Side-chain swaps in a minibinder against a SpoIIAA-like protein

The target was a SpoIIAA-like protein from Cytophagales, possibly a single domain of it, with this sequence: MSLIKIGDNKFYTISVSTEKNRAYLKIIGFWRTPEQVPDYINHWVSGVSKLKKGFTLLTDASEMKTHPKEVVKLHEQAQAILLKAGVSKVAEILKDDVAEMQLNAVAKTTQFPKKNFSTAAEAEAWLDL

Its site combined loops and helices, and faced an 81-residue minibinder that started as: MKSEKAEELREIIKEKVKKAVKKFAGGDKTLLEKVVKLADKMGDSLDNYNDEEIEVLKAEDNVNYLVDLFKDYYKELKAAQ

Predicted starting complex, target first:
């Protein structure tokens, strides 16, 4: 497996596979302010630079708590970067209905091309189609 | 174990969501109940938040954002009928 680690801290992990042309995001817990994740946007800029247009994204949001308004803006900003870089399909792993409602609203705002899944296996299978 | 701060926020969100959605729902009790049930689930999840996290969510801007999120959820449910 040729995963390249882009960012890894207590709030998120971002990795890329150039072999699969796929980004991997894990969102962890509660982000109190954008200042708690000062490198998040730069990590996405770096991550997408290693991928080709048409790449896919797997987002593990199973440990995500509800985020405050200023952090939601950051998620919208990250999704805009991914869209500009040419993300083609996004699979989101969601276990909580409220987190799902929040991320669905963010995706609607940005027109993010995502589907929700309860397991990583189903998400990966869909991304491989 | 529920904290007093989590319980206070739960009640604020629940009451404001009910009021906001009921105001423009026009008596669609089934969809209103779905939205209120989801607001209750969010309220229950607050037991997993610490006091600092609760204080952030209790700020007026964040409460208003969360209420708007539930209003949009109602609109999505209604559009899907």
């Amino acid at each position: 497996m040729s995963l390249i680690k882009i960012g890894d801290n207590k709030f998120y992990t971002i990795s890329v596979s150039t072999e699969k042309n796929r980004a991997y995001l894990k969102i962890i817990g509660f982000w109190r302010t954008p200042e708690q994740v000062p490198d998040y946007i730069n990590h996405w800029v770096s991550g997408v630079s290693k991928l080709k247009k048409g790449f896919t994204l797997l987002t593990d949001a199973s440990e995500m708590k509800t985020h405050p308004k200023e952090v939601v803006k950051l998620h919208e900003q990250a999704q805009a970067i991914l869209l500009k870089a040419g993300v083609s399909k996004v699979a989101e792993i969601l276990k909580d209905d409220v987190a799902e409602m929040q991320l669905n609203a963010v995706a609607k705002t940005t027109q993010f091309p995502k589907k929700n899944f309860s397991t990583a296996a189903e998400a990966e299978a869909w991304l491989d189609l | 174990m529920k904290s007093e701060k989590a319980e206070e926020l739960r009640e604020i969100i629940k009451e404001k969501v009910k009021k906001a959605v009921k105001k423009f729902a026009g008596g669609d009790k089934t969809l209103l109940e779905k939205v209120v049930k989801l607001a209750d689930k969010m309220g229950d999840s607050l037991d997993n938040y610490n006091d600092e996290e609760i204080e952030v969510l209790k700020a007026e801007d964040n409460v208003n954002y969360l209420v708007d999120l539930f209003k949009d959820y109602y609109k999505e449910l209604k559009a899907a009928q």

The target's loops supplied F30, R32, K65, T66, P68 and D96, and its helices supplied K69, V72, D97, V98, M101, Q102, A105 and K108. Binder helix 2 ran past target D97, V98 and M101, the next loop and helix 3 covered target F30, and helix 4 reached from target P68 to K108. All structures and outcomes here were computed rather than measured. Every swap was made in the binder, on the best design so far, which I'll call the current lead.

Here's my read on trial 1, E53P with L66V: a predicted loss in affinity. Proline still touched target F30 but gave up the glutamate's salt bridge to target K65, and valine lost a faint contact with target T66. The missing charge or proline's strain on helix 3 could have been responsible, though the valine may have contributed.

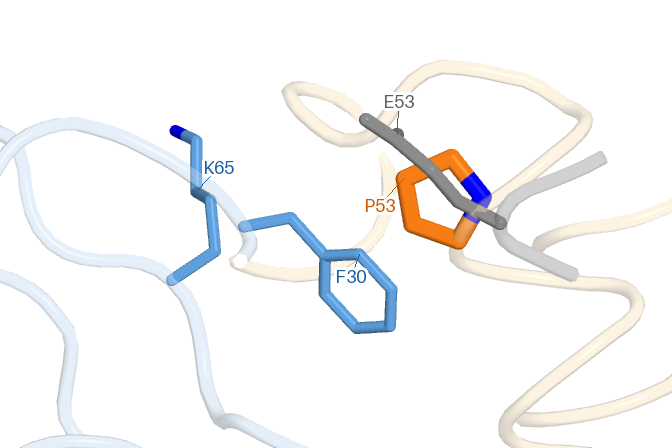
E53P beside target F30 and K65, with the old side chain gray, the new one orange and target residues blue. These views use one predicted model apiece and draw its polar contacts as dashes; the discussion ignores those that don't recur across predictions.

In trial 2, M42S boosted predicted binding. The helix 2 methionine had rested on target V98, whereas serine only grazed target D97 and M101. Binder K41 lost its salt bridge to target D97, but binder S45 and the G43 backbone gained hydrogen bonds to that aspartate. The smaller side chain probably let the helix settle differently, and this became the current lead.

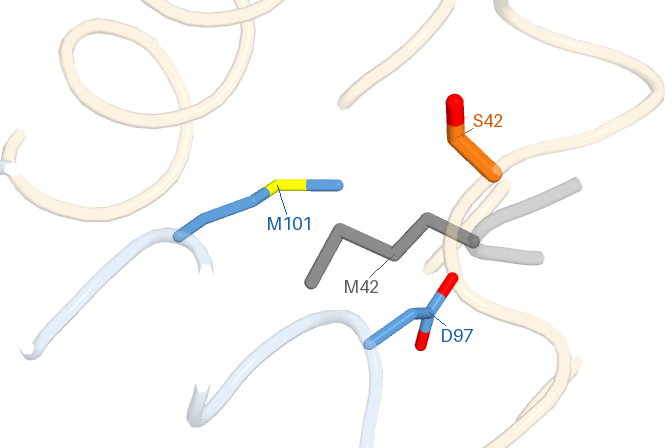
M42S near target D97 and M101, with the old binder laid onto the new pose.

Trial 3, G43L with Y49F, seemed binding-neutral in the prediction and was not kept. Phenylalanine still lay against target F30, K65 and T66, but lacked the loop tyrosine's hydrogen bonds to target D96 and the T66 backbone. Position 43 lost its backbone bond to target D97. Either those bonds mattered little, or the swaps offset each other.

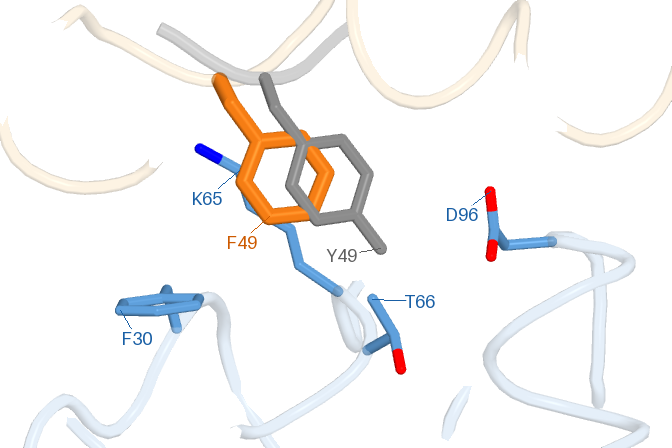
Y49F among target F30, K65, T66 and D96.

The Y49L and E76P variant of trial 4 lost a great deal of predicted affinity. Leucine reached target F30 and K65 but no longer T66 or D96, and proline removed the salt bridge from helix 4 to target K108. Proline also lacks the amide hydrogen that helices rely on, so either swap could have been costly.

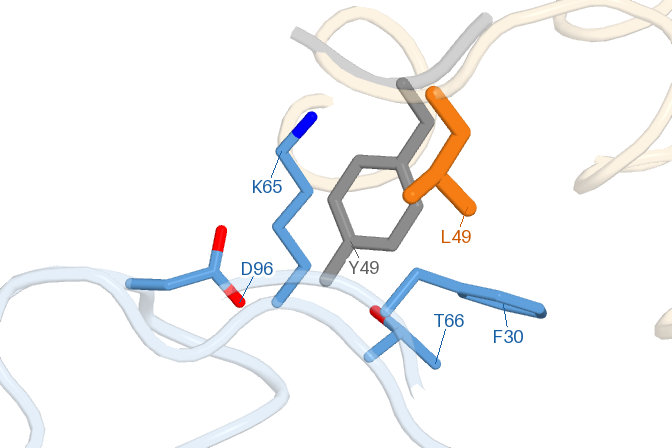
Y49L among target F30, K65, T66 and D96.

Following Y49H and Y65H in trial 5, the binder was expected to hold about as tightly as the current lead, which stayed. Binder H49 let go of target D96 but preserved the tyrosine's other contacts. On helix 4, H65 still met target K69 and V72 and hydrogen-bonded to target Q102. A smaller polar ring apparently served at both positions.

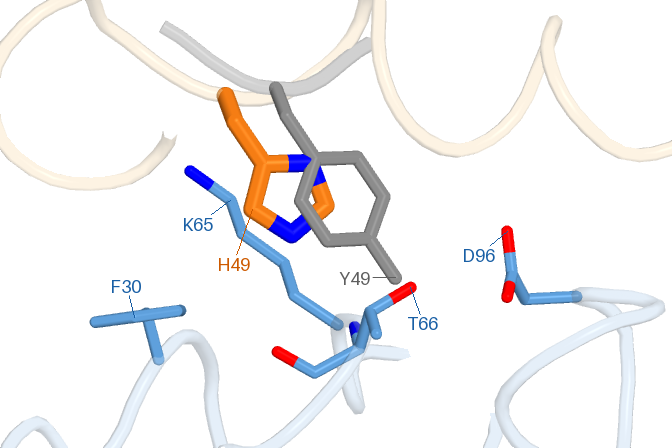
Y49H among target F30, K65, T66 and D96.

In trial 6, the E53D and V56G variant was predicted to perform far worse than the current lead. The shorter acid paired with target R32 instead of K65, while glycine abandoned the valine's packing against target F30, R32 and P68. Glycine may also have loosened helix 3, but the two swaps' effects could not be separated.

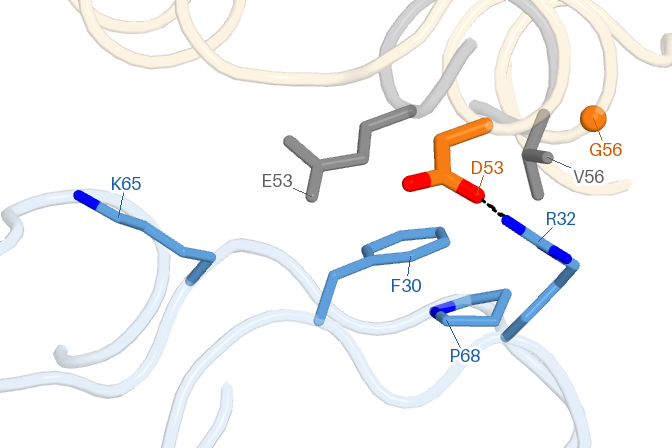
E53D and V56G with target F30, R32, K65 and P68.

My read on trial 7, E53V alone, was a large predicted loss in affinity. The glutamate had lain against target F30 and paired with target K65. The variant could not be placed reliably on the target, so I have no new contacts to describe. Valine is short, uncharged and less comfortable in a helix, and any of these might have mattered.

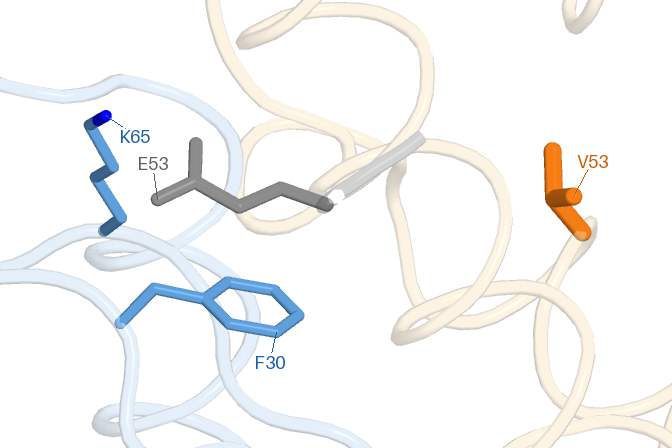
E53V laid onto the earlier design's pose, beside target F30 and K65.

Swapped into the current lead in trial 8, K16L and S45A sharply impaired modelled binding. Binder S45 had hydrogen-bonded to target D97, whereas alanine merely brushed target D96. Position 16, on helix 1, made no lasting target contact before or after. The lost hydroxyl was the visible change, but an indirect effect of the leucine was also possible.

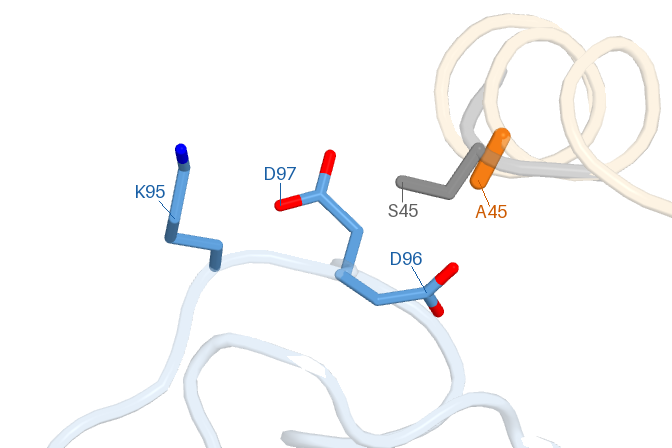
S45A beside target K95, D96 and D97.

Trial 9, G43N with E76D, seemed to hurt computed binding. Asparagine skimmed target V98, and the hydrogen bonds from binder positions 43 and 45 to target D97 disappeared. Binder D76 kept the salt bridge to target K108. That pointed toward helix 2, although trial 3 had shed those bonds without a net penalty, so the cause remained unclear.

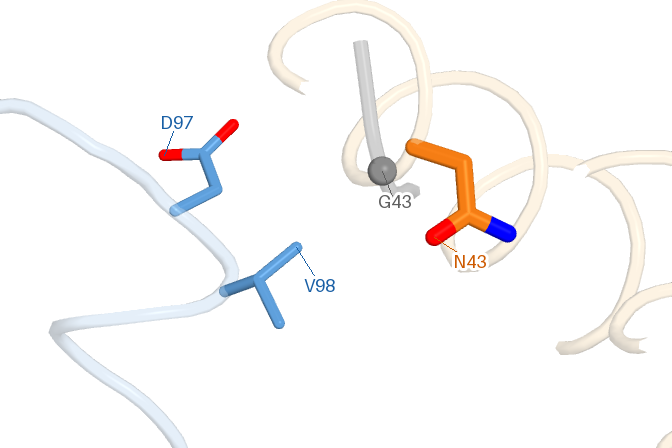
G43N beside target D97 and V98.

The L38Y and G43L variant of trial 10 gained predicted affinity. Binder L38 had no stable target contact in the current lead, whereas tyrosine reached target M101. Binder L43 lightly touched target V98, replacing the glycine's backbone bond to target D97. Added packing, or a steadier helix 2 without glycine, may have outweighed the lost hydrogen bonds. Both swaps were carried forward, and neither could be credited alone.

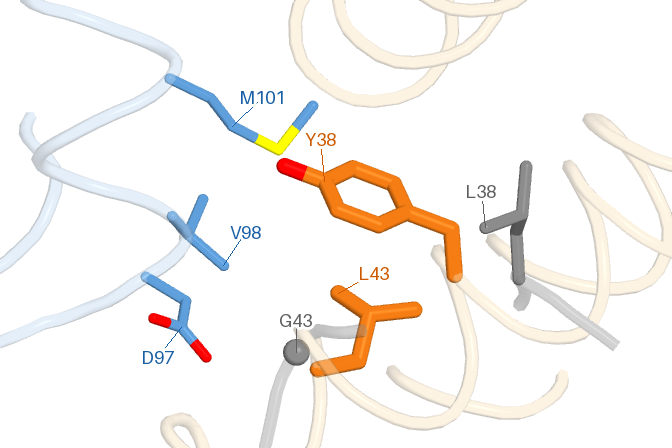
G43L and L38Y with target D97, V98 and M101.

After S42D and L57F in trial 11, the binder was expected to bind far less tightly. The new aspartate sat close to target D97, where like charges probably repelled. On helix 3, phenylalanine added target H67 and P68 to the leucine's contacts, while binder Y49 lost target D96 and binder Y38 lost target M101. The larger ring may therefore have disturbed the fit too.

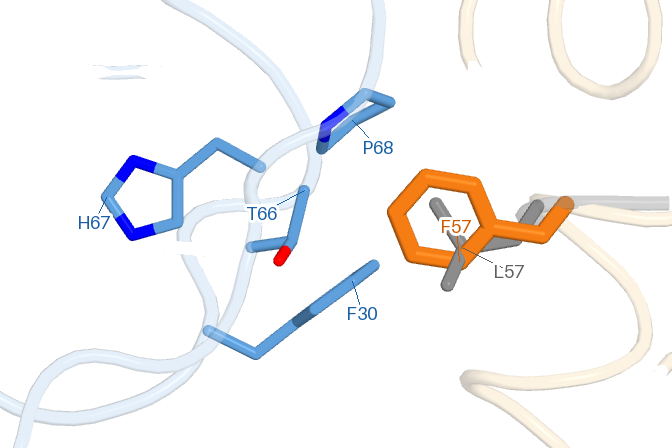
L57F among target F30, T66, H67 and P68.

In trial 12, the S42M and S45D variant performed worse than the current lead in the prediction. Methionine lay against target D97, V98 and M101, and binder Y38 lost its hold on that last residue. Binder D45 bonded to the target's backbone but brought negative charge beside target D96 and D97. Crowding and repulsion were both plausible costs.

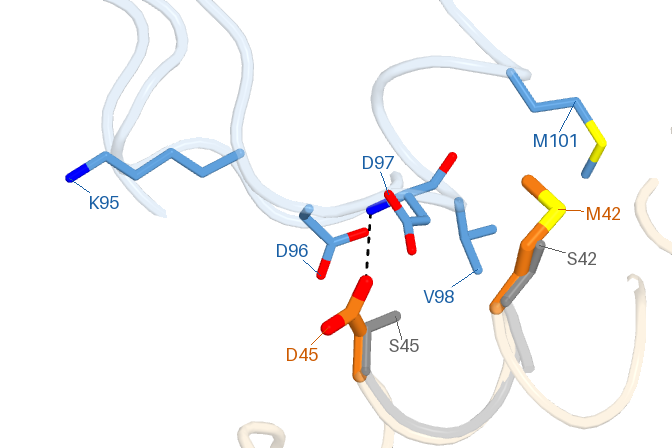
S45D and S42M with target K95, D96, D97, V98 and M101.

Here's my read on trial 13, V36M with Y38K: a predicted gain in affinity. Lysine leaned on target M101 as tyrosine had, and position 36, also on helix 2, remained without a regular target partner. The contacts did not explain the gain, though a positive charge might have suited the acidic stretch nearby. This became the current lead.

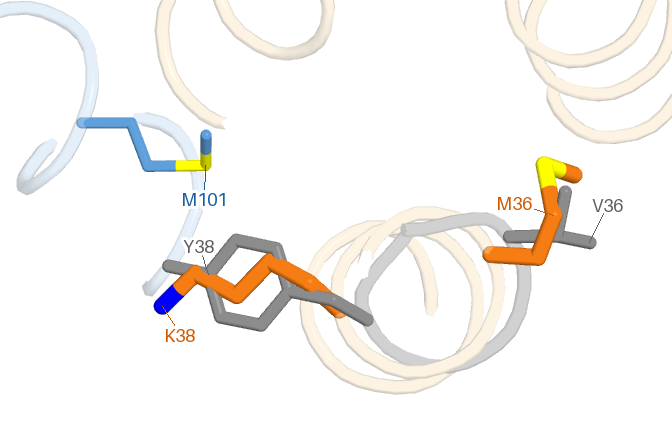
Y38K and V36M, shown with target M101.

Made alone in trial 14, S45A left predicted binding about the same and was not adopted. Serine's hydrogen bond to target D96 gave way to glancing contacts with target D96, D97 and V98, so the hydroxyl looked dispensable here. That cast some suspicion on K16L in trial 8, although the serine had been bonded differently in that design.

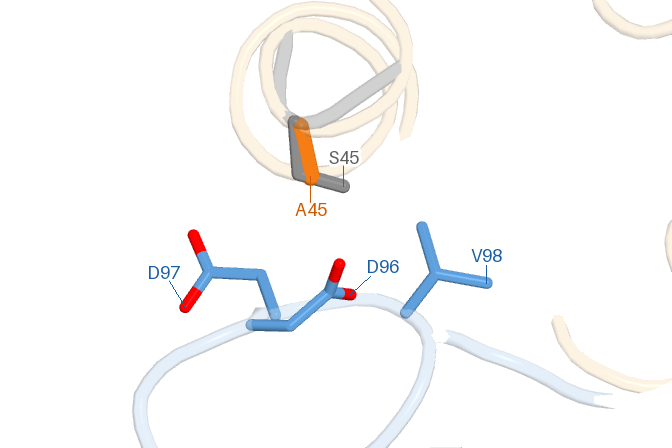
S45A beside target D96, D97 and V98.

Trial 15, L57W with Y65M, seemed to hurt modelled binding badly. Tryptophan spread onto target H67 and P68 and bonded to the backbone of target T66, while methionine exchanged target Q102 for P68. As in trial 11, a large ring at binder position 57 came with Y49 losing target D96. That suggested crowding, though removing the ring at binder position 65 could also have mattered.

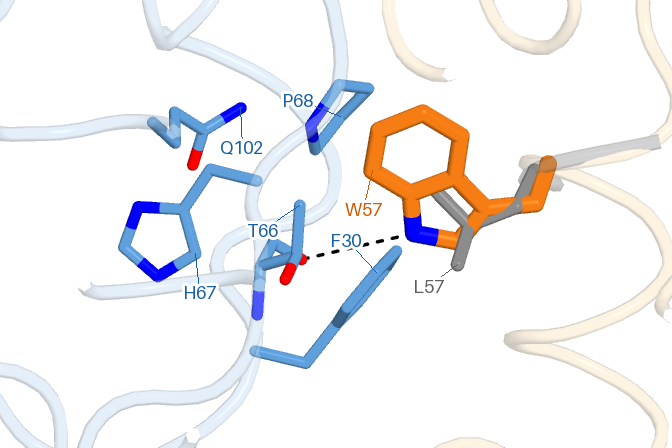
L57W with target F30, T66, H67, P68 and Q102.

The L69P variant of trial 16 suffered a large drop in predicted affinity. Leucine had covered target M101 and Q102, and proline retained only the methionine. Beyond that lost packing, proline probably distorted helix 4, which carried several other interface residues.

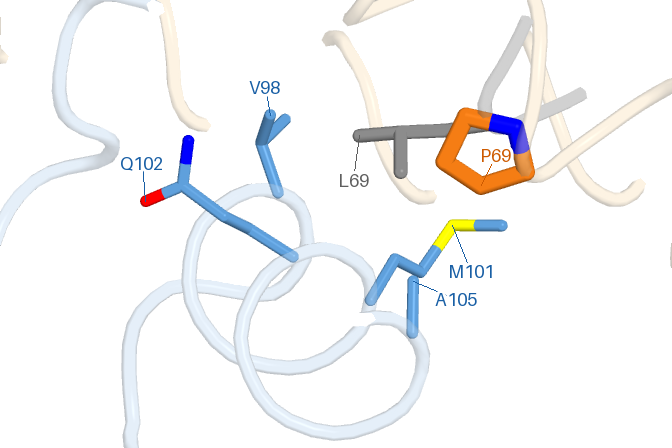
L69P near target V98, M101, Q102 and A105.

Following L43K in trial 17, the binder was expected to bind much more weakly. Leucine had only grazed target V98, and lysine found no consistent partner, while binder Y49 lost its packing against target D96. Such small changes hardly explained the drop. Perhaps the position was partly buried, making a charge expensive.

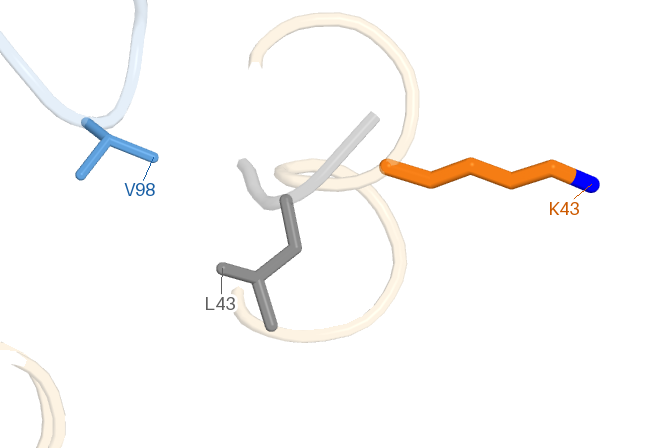
L43K beside target V98.

In trial 18, the E53D and L66A variant was predicted to perform worse than the current lead. Aspartate again turned from target K65 to R32, and alanine on helix 4 lost the leucine's light contacts with target T66 and V98. The repeated switch suggested that the acid's length decided its partner, though the alanine may have shared the cost.

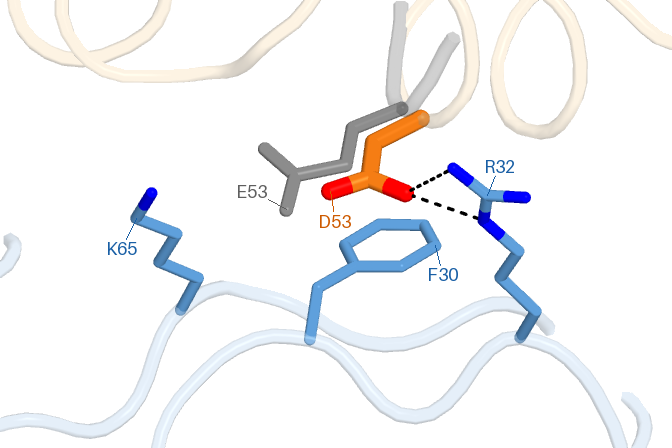
E53D with target F30, R32 and K65.

My read on trial 19, K41H with N48Q, was no real difference in predicted affinity. Histidine turned a marginal contact with target D97 into a hydrogen bond. Binder position 48 kept its bond to target K65, presumably because that bond used the backbone. Neither of these helix 2 swaps was kept.

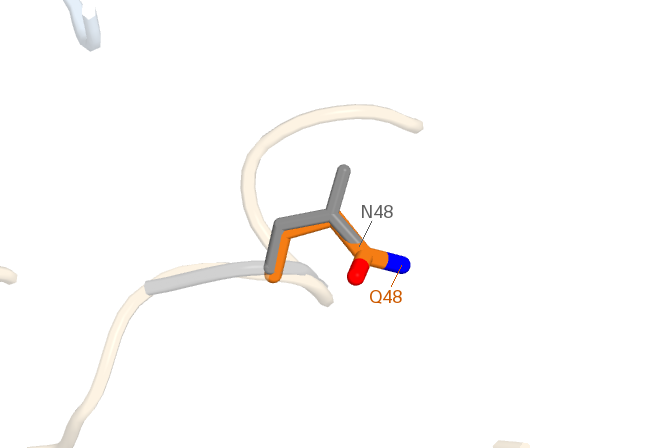
N48Q, with no target residue close enough to be drawn.

The best design overall came from trial 13 and ranked far above the start, with a confidently predicted interface. It carried V36M, L38K, M42S and G43L, all on helix 2, and its sequence was: MKSEKAEELREIIKEKVKKAVKKFAGGDKTLLEKVMKKADKSLDSLDNYNDEEIEVLKAEDNVNYLVDLFKDYYKELKAAQ

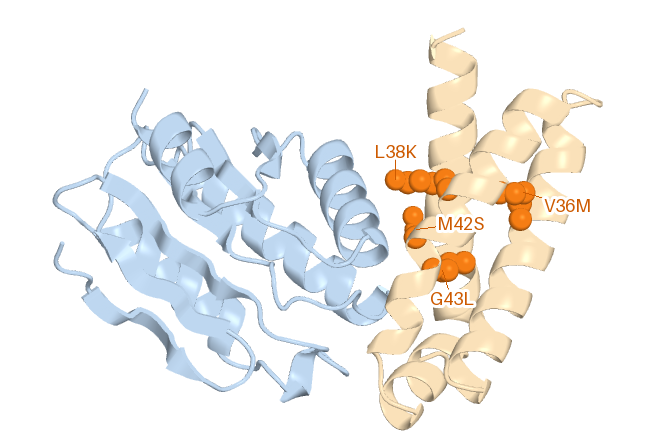
The whole final complex, with the target pale blue, the binder pale orange and the side chains that differ from the start as orange spheres.

So what did this target want from a binder? Around target F30 and K65, the predictions favored glutamate at binder position 53 and a ring at 49, where phenylalanine and histidine were tolerated in paired swaps. Beside them, the best design kept the medium-sized hydrophobic V56 and L57. Along binder helix 4, it kept N62 on target P68 and K69, a ring at 65 against target K69 and V72, L69 and F70 on target M101, and an acid at 76 facing target K108.

On binder helix 2, the predictions favored a small, uncharged serine at 42 and, as parts of paired swaps, methionine at 36, lysine at 38 and leucine at 43. They disfavored valine at binder position 53, lysine at 43 and proline within the contacting helices. Less certainly, since these came in pairs, they argued against acids facing target D96 and D97, glycine at binder position 56, and large rings at 57, even though those rings touched more of the target.